# Antibody Fv designs against a DUF5666 domain-containing protein

Target, from an Acidobacteriota bacterium: MLLPAVAAAHGGMREIRGTIQKVDTDSVIVKRVDGNIEAVQLTPSTTYKVGNAAGSRRDLRAGSRVVVHFGRDGKALEIHLPPRK

Starting Fv, numbered sequentially along each chain: VH: QVQLQQSGAELVRPGTSVKVSCKASGYTFTDYYMQWIKQRPGQGLEWIGVISPDDGDTDYNANFKGKATLTADKSSSIVYMQLSSLTSDDSAVYFCARAKDWFDAIFDYWGQGTTLTVSS VL: DVVMTQTPLSLPVSLGDQASISCSSSQSSFDSDLSGLLHWYLQKPGQSPKLLIYKASNRASGVPDRFSGSGSGTYFTLKISRVEAEDLGVYFCSQAYSTKRTFGGGTKLEIK

Predicted starting complex, target first:
Amino acid sequence: MLLPAVAAAHGGMREIRGTIQKVDTDSVIVKRVDGNIEAVQLTPSTTYKVGNAAGSRRDLRAGSRVVVHFGRDGKALEIHLPPRK
Amino acid sequence: QVQLQQSGAELVRPGTSVKVSCKASGYTFTDYYMQWIKQRPGQGLEWIGVISPDDGDTDYNANFKGKATLTADKSSSIVYMQLSSLTSDDSAVYFCARAKDWFDAIFDYWGQGTTLTVSS
Amino acid sequence: DVVMTQTPLSLPVSLGDQASISCSSSQSSFDSDLSGLLHWYLQKPGQSPKLLIYKASNRASGVPDRFSGSGSGTYFTLKISRVEAEDLGVYFCSQAYSTKRTFGGGTKLEIK
Repeated sequence: MLLPAVAAAHGGMREIRGTIQKVDTDSVIVKRVDGNIEAVQLTPSTTYKVGNAAGSRRDLRAGSRVVVHFGRDGKALEIHLPPRK
Repeated sequence: QVQLQQSGAELVRPGTSVKVSCKASGYTFTDYYMQWIKQRPGQGLEWIGVISPDDGDTDYNANFKGKATLTADKSSSIVYMQLSSLTSDDSAVYFCARAKDWFDAIFDYWGQGTTLTVSS
Repeated sequence: DVVMTQTPLSLPVSLGDQASISCSSSQSSFDSDLSGLLHWYLQKPGQSPKLLIYKASNRASGVPDRFSGSGSGTYFTLKISRVEAEDLGVYFCSQAYSTKRTFGGGTKLEIK
């Protein structure tokens, strides 16, 4: 099961929280809660959650709160978004 | 004025279920997420889970998966927490608390607490 | 798994004293977001917790300016410049990490 293995793999890995500023083809630009801007690289293996449900890259929106869990390669392993309103 | 009014104390037997309510007033119910927190004497505070009242989506602390079930009724502005298969370890005070952000632990208003006693 | 450690567990004071309570996270110090994730609550006897400080240093509405929060990385401090009787109770720090919200074990502020 890919989702359980991904969740277990990112326990203790780097995580950032913030607000999406821009969605690019292969990256998402995040303004972190500390105010710094970070470009987050996306991969074909990056997974997405919307609330507790499976999501997709199409759920990324500028202005949305976001949590990014990074993999060992420094690229997004999993991206969490709030439930849709 | 924001208010979270919880249902009253419960005295129940082991192996049963209980449903605790948290009625919100003084704000737009669907603009905030509702959290639940357990406090046993001498054990501190333990986060149970969160519900989005707008669509009913939930996320739970792994320790409470299968134990707690959160639901919301938009028309009445009430969040419910059901606890199942009760044991003495479930005896605690339970608080609801609202948060603006799904991911943070900023709980700006809390209910008054509901005492649950599970005794044989 | 993130562990939030508070020190001291019990802090006896005289009224008018300065009090200092610390909270540290077992999360890596390379996470630059931690100050935006760390909050403080006060639970007075017989009451529910109330938000005191959010995002390490911001006072919640109605919180007196004798309360101040500071810190960065994984180590945070709550200070009370002159303790008053209404400040007595248990102080908790909290942090969100991964899919969990974690509380410190609490610090009881009490009169000598």

All structures and binding outcomes here are computed predictions, not measurements.

## 1. Heavy-chain D104W and light-chain Y97R

D104 (CDR-H3) grazes target R17 and R65, while Y97 (CDR-L3) hydrogen-bonds to the target M13 backbone and rests against E15. Once both replacements are introduced, the Fv is predicted to bind far more weakly. No reliable pose emerges, and the starting design remains the current lead. Removing an acid and adding a base may suit this arginine-rich surface poorly.

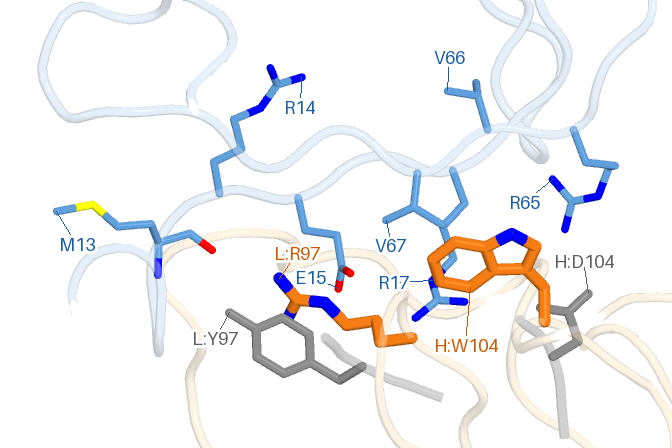
Heavy-chain D104W and light-chain Y97R overlaid on the earlier pose near target E15, R17 and R65, with old side chains gray, new ones orange and target residues blue. The close-ups each come from a single predicted structure, whose polar contacts are dashed; a bond that most other predictions lack is treated as absent in the text.

## 2. Light-chain S32E and S98D

S32 (CDR-L1) has no stable contact, and S98 (CDR-L3) forms backbone hydrogen bonds with target E15 and R17. Predicted affinity goes up, and both replacements are carried forward. E32 lies against target I16, and D98 hydrogen-bonds to H10 and H69. These gains may outweigh the like charge of nearby E15 and the loss of some other contacts.

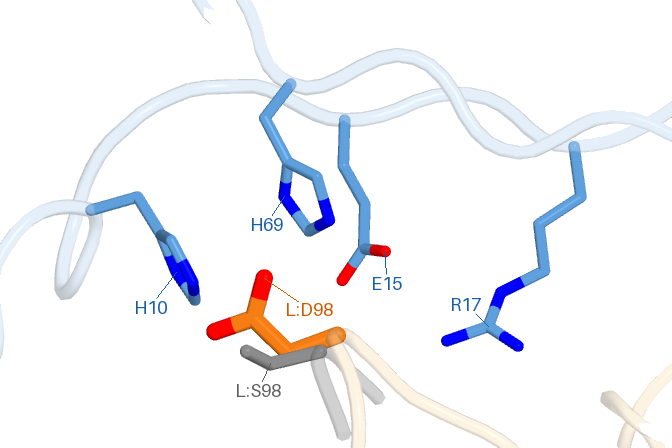
Light-chain S98D with target H10, E15, R17 and H69.

## 3. Heavy-chain D31S and F103Y

D31 (CDR-H1) brushes target K85. F103 (CDR-H3) nestles against target R65, V67, H80, L81 and P82, with a backbone hydrogen bond to R17. Modelled binding trails far behind that of the current lead, which stands. The pose is uncertain; a hydroxyl may fit this largely nonpolar site badly, though D31S could also contribute.

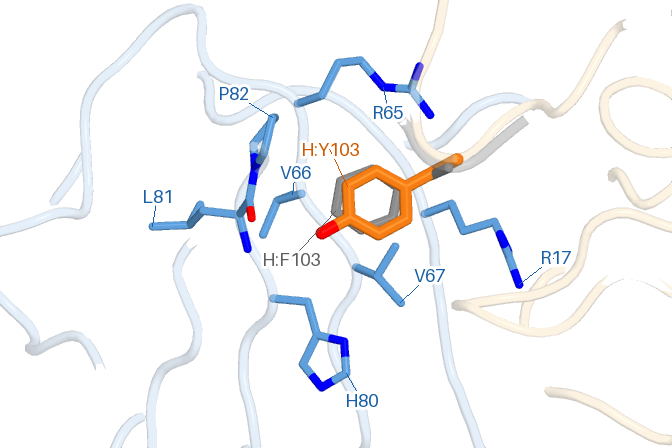
Heavy-chain F103Y overlaid on the earlier pose near target V67, H80 and P82.

## 4. Heavy-chain Y33K and light-chain D31G

Y33 (CDR-H1) leans on target P83 and K85, and D31 (CDR-L1) forms a salt bridge with target R14. Bearing both replacements, the Fv is expected to bind much less strongly, and neither is kept. It has no dependable pose, plausibly because it gives up both a ring-on-proline contact and a charge pair.

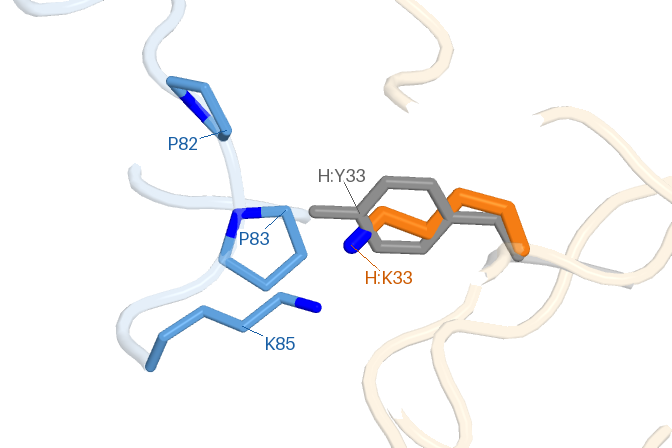
Heavy-chain Y33K overlaid on the earlier pose near target P82, P83 and K85.

## 5. Heavy-chain T58F and D101Q

T58 (CDR-H2) makes a backbone hydrogen bond with target N52, and D101 (CDR-H3) a salt bridge with target R65. With these replacements, the complex is predicted to form far less readily, so both are dropped. No clear pose results. Neutral glutamine cannot keep the salt bridge, although the bulk of F58 may also matter.

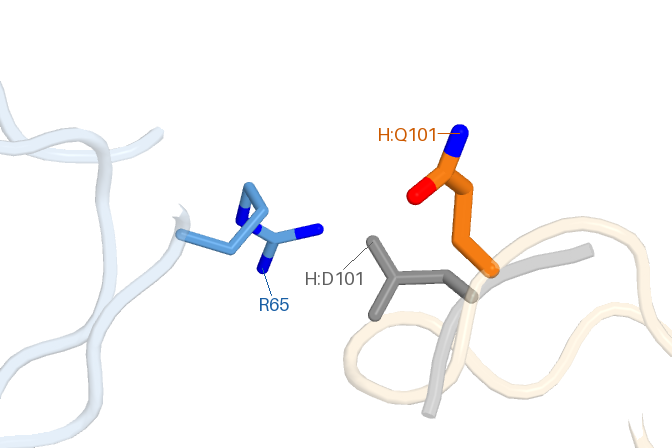
Heavy-chain D101Q overlaid on the earlier pose near target R65.

## 6. Heavy-chain F103W and light-chain E32D

F103 occupies the target patch around V67, H80 and P82, while E32 contacts target I16. This variant binds much worse in the prediction and is set aside. Its placement is unresolved: tryptophan may be too large, or aspartate too short.

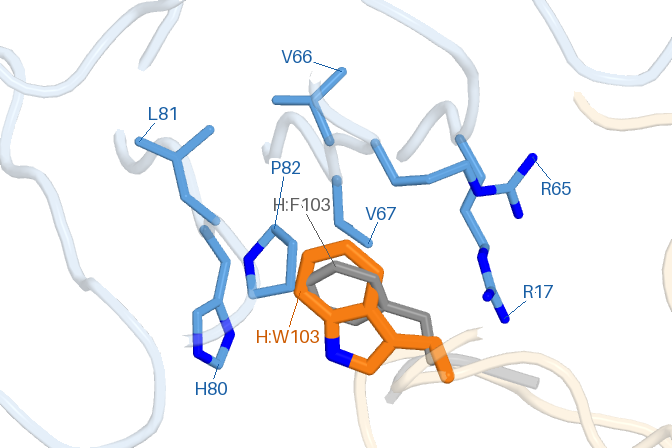
Heavy-chain F103W with target R65, V67, H80 and P82.

## 7. Heavy-chain S52L

S52 (CDR-H2) sits against target P83. Once leucine is introduced, the Fv becomes a far weaker predicted binder, and serine stays. No trustworthy pose is found. This lone replacement suggests there is little room beside the proline.

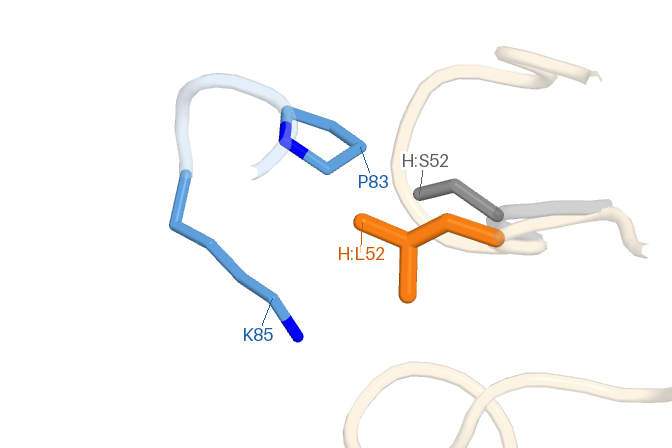
Heavy-chain S52L overlaid on the earlier pose near target P83 and K85.

## 8. Heavy-chain D57I and D101Y

D57 (CDR-H2) contacts target G51 and N52, hydrogen-bonding to the N52 backbone, while D101 pairs with target R65. Predicted affinity falls steeply, and the current lead is unchanged. The variant has no settled pose. Isoleucine cannot make a side-chain hydrogen bond, nor tyrosine a salt bridge, and either loss could be responsible.

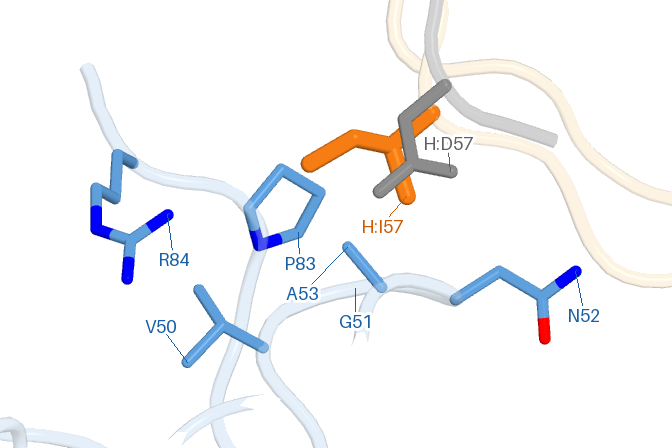
Heavy-chain D57I overlaid on the earlier pose near target G51 and N52.

## 9. Light-chain L37D

L37 (CDR-L1) rests against target R17. Computed binding trails that of the current lead, so leucine is retained, even though D37 forms a salt bridge with R17. Nonpolar contact with the arginine's stem may be worth more here than a charge pair that must shed water to form.

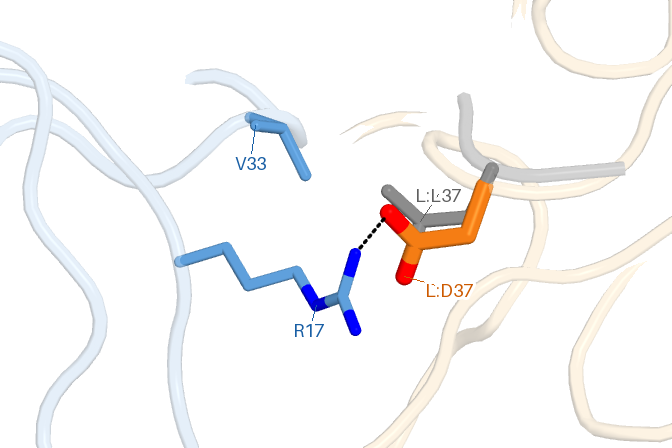
Light-chain L37D with target R17 and V33.

## 10. Heavy-chain D59I

D59 (CDR-H2) only skims target N52. Bearing isoleucine, the Fv is predicted to bind more strongly and becomes the current lead. I59 presses against N52, and light-chain Y97 gains a hydrogen bond to target E15, while light-chain D98 loses its backbone bond there. Closer packing at N52 probably helps.

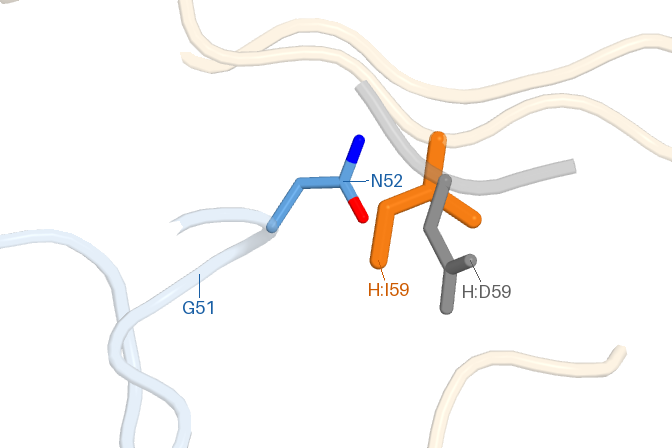
Heavy-chain D59I with target G51 and N52.

## 11. Heavy-chain I59D and light-chain G36R

I59 contacts target N52, whereas G36 (CDR-L1) has no persistent partner. With both replacements, the modelled complex forms much less readily, and neither is adopted. R36 hydrogen-bonds to the target V33 backbone, but D59 again scarcely reaches N52. That lost packing may contribute, although the contacts do not explain so large a drop.

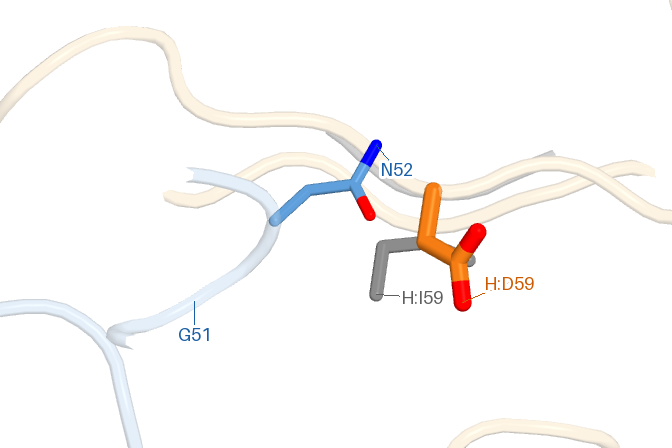
Heavy-chain I59D with target G51 and N52.

## 12. Light-chain G36R and A56G

Neither G36 nor A56 (CDR-L2) consistently touches the target. This variant is predicted to bind better, and both replacements enter the current lead. R36 just reaches target V33 and D34, and G56 makes no steady contact. Light-chain D31 gains a salt bridge with target R32, though it nears like-charged E38, and light-chain D33 gains a backbone hydrogen bond with D34. The benefit may therefore be indirect, through a shift in CDR-L1.

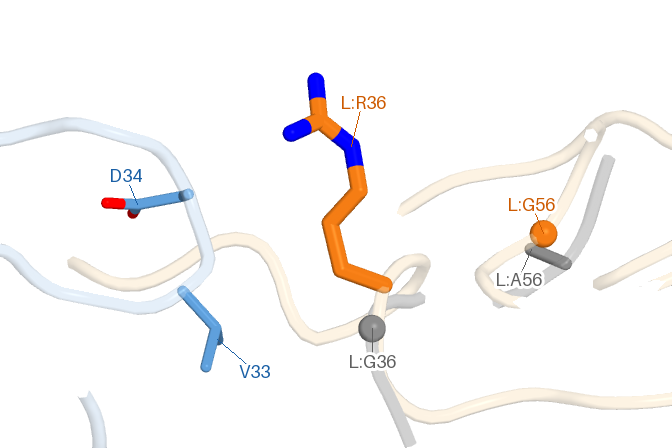
Light-chain G36R and A56G with target V33 and D34.

## 13. Heavy-chain F103Y

F103 now contacts target R65, V66, V67, H80, L81 and P82. Once tyrosine is introduced, the Fv becomes a much weaker binder in the model, so phenylalanine stays. No credible pose remains. Unlike design 3, this design isolates the added hydroxyl, suggesting that the site lacks room or a polar partner for it.

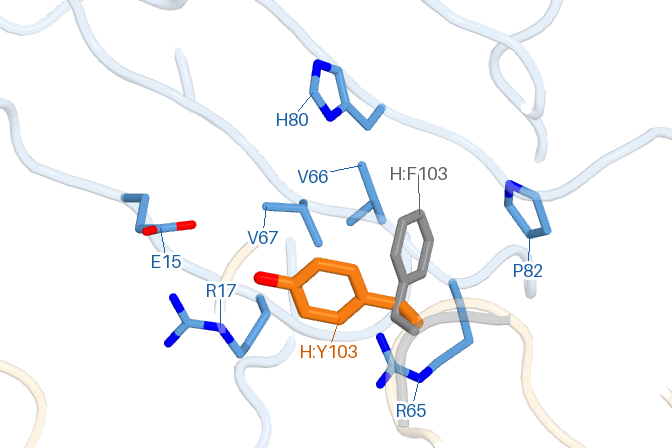
Heavy-chain F103Y overlaid on the earlier pose near target R65, V67, H80 and P82.

## 14. Heavy-chain Y33M and D54W

Y33 lies against target P83, and D54 (CDR-H2) lightly touches target R84 and K85. Predicted affinity drops sharply, and both replacements are discarded. The pose is indeterminate. Methionine may be a poor substitute for a flat ring, while tryptophan removes an acid beside two basic residues.

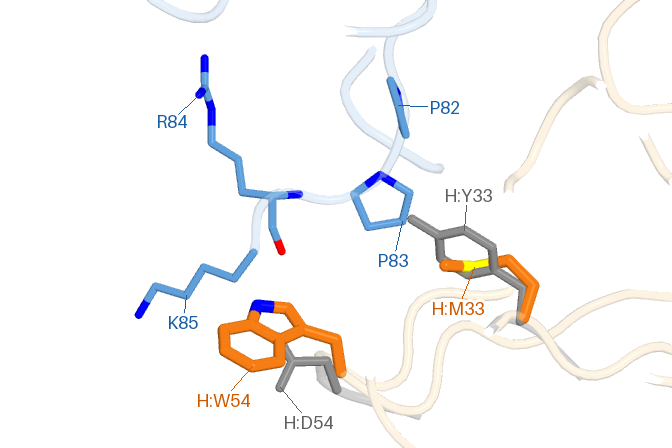
Heavy-chain Y33M and D54W overlaid on the earlier pose near target P83, R84 and K85.

## 15. Heavy-chain Y33H and I59L

Y33 and I59 contact target P83 and N52, respectively. Expected binding falls far short of that of the current lead, which is retained. No reliable pose forms despite the conservative replacements. Histidine's smaller, more polar ring or leucine's different branching could spoil the fit.

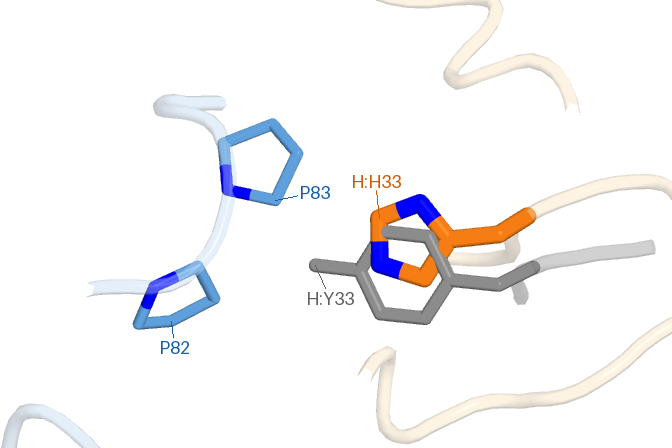
Heavy-chain Y33H with target P82 and P83.

## 16. Light-chain L37I

L37 now touches target R17 and V33. Bearing isoleucine, the Fv binds more strongly in the prediction and becomes the current lead. I37 keeps only the R17 contact, while light-chain F30 gains one with target R14. Isoleucine preserves the nonpolar character that aspartate removed, and its shape may seat CDR-L1 better.

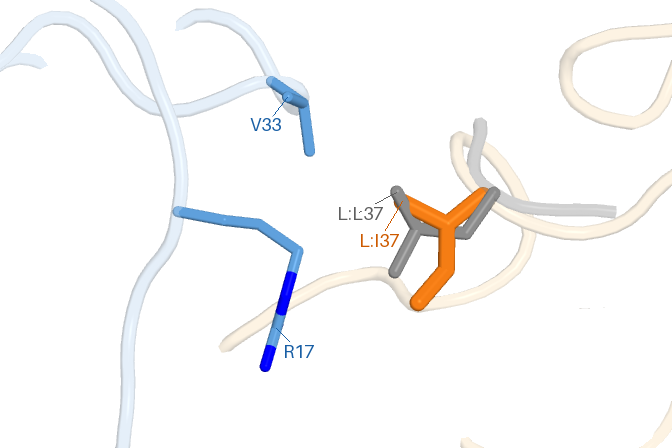
Light-chain L37I with target R17 and V33.

## 17. Heavy-chain F103R and light-chain E32N

F103 fills its usual site, while E32 contacts target I16 and R32 and holds R17 through a salt bridge and a hydrogen bond to its backbone. With both replacements, the complex is expected to form far less readily, and neither is kept. No convincing pose appears. Arginine near target R65 is likely unfavorable, and asparagine forfeits the salt bridge.

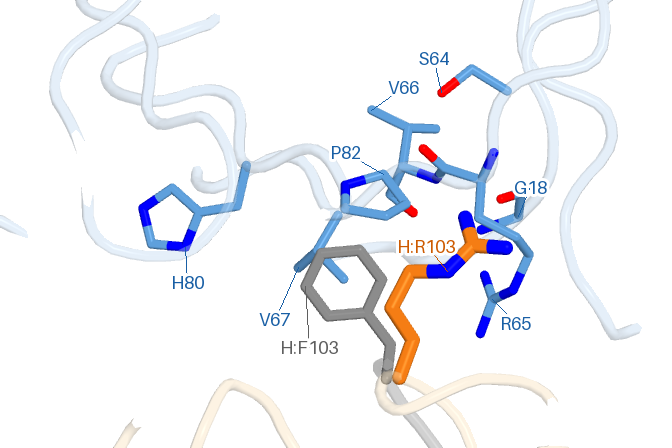
Heavy-chain F103R overlaid on the earlier pose near target R65, V67, H80 and P82.

## Final design and target preferences

Design 16 is the best overall, with a confidently modelled interface and far better predicted binding than the start. It carries heavy-chain D59I and light-chain S32E, G36R, L37I, A56G and S98D.

Final Fv: VH: QVQLQQSGAELVRPGTSVKVSCKASGYTFTDYYMQWIKQRPGQGLEWIGVISPDDGDTIYNANFKGKATLTADKSSSIVYMQLSSLTSDDSAVYFCARAKDWFDAIFDYWGQGTTLTVSS VL: DVVMTQTPLSLPVSLGDQASISCSSSQSSFDEDLSRILHWYLQKPGQSPKLLIYKGSNRASGVPDRFSGSGSGTYFTLKISRVEAEDLGVYFCSQAYDTKRTFGGGTKLEIK

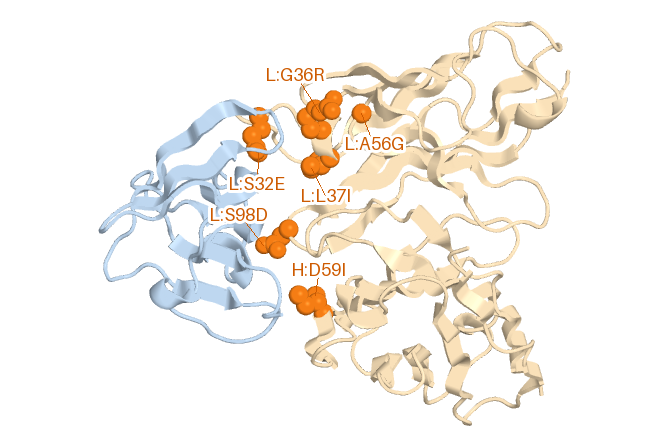
The final complex, with the target pale blue, the binder pale orange and side chains that differ from the start as orange spheres.

On the heavy chain, the predictions favor phenylalanine at 103 against target V67, H80 and P82, with W102 and Y33 covering the P82–P83 stretch and a small residue at 52. They favor aspartate at 101 for target R65, and a hydrogen-bond acceptor at 57 plus isoleucine at 59 for target N52. Support for positions 33, 57 and 101 comes from contacts and paired replacements, and W102 is never varied.

On the light chain, they favor acids at 31 and 32 facing target R14, R32 and R17, aspartate at 98 for target H69 and H80, and isoleucine at 37 against R17. The individual contributions of the acids are not isolated, and R36 improves predicted binding only in a design that also has G56 and heavy-chain I59.

The predictions argue against enlarging heavy-chain S52, adding polarity or bulk at heavy-chain F103, removing salt-bridging acids, or trading nonpolar contact at light-chain 37 for another charge pair.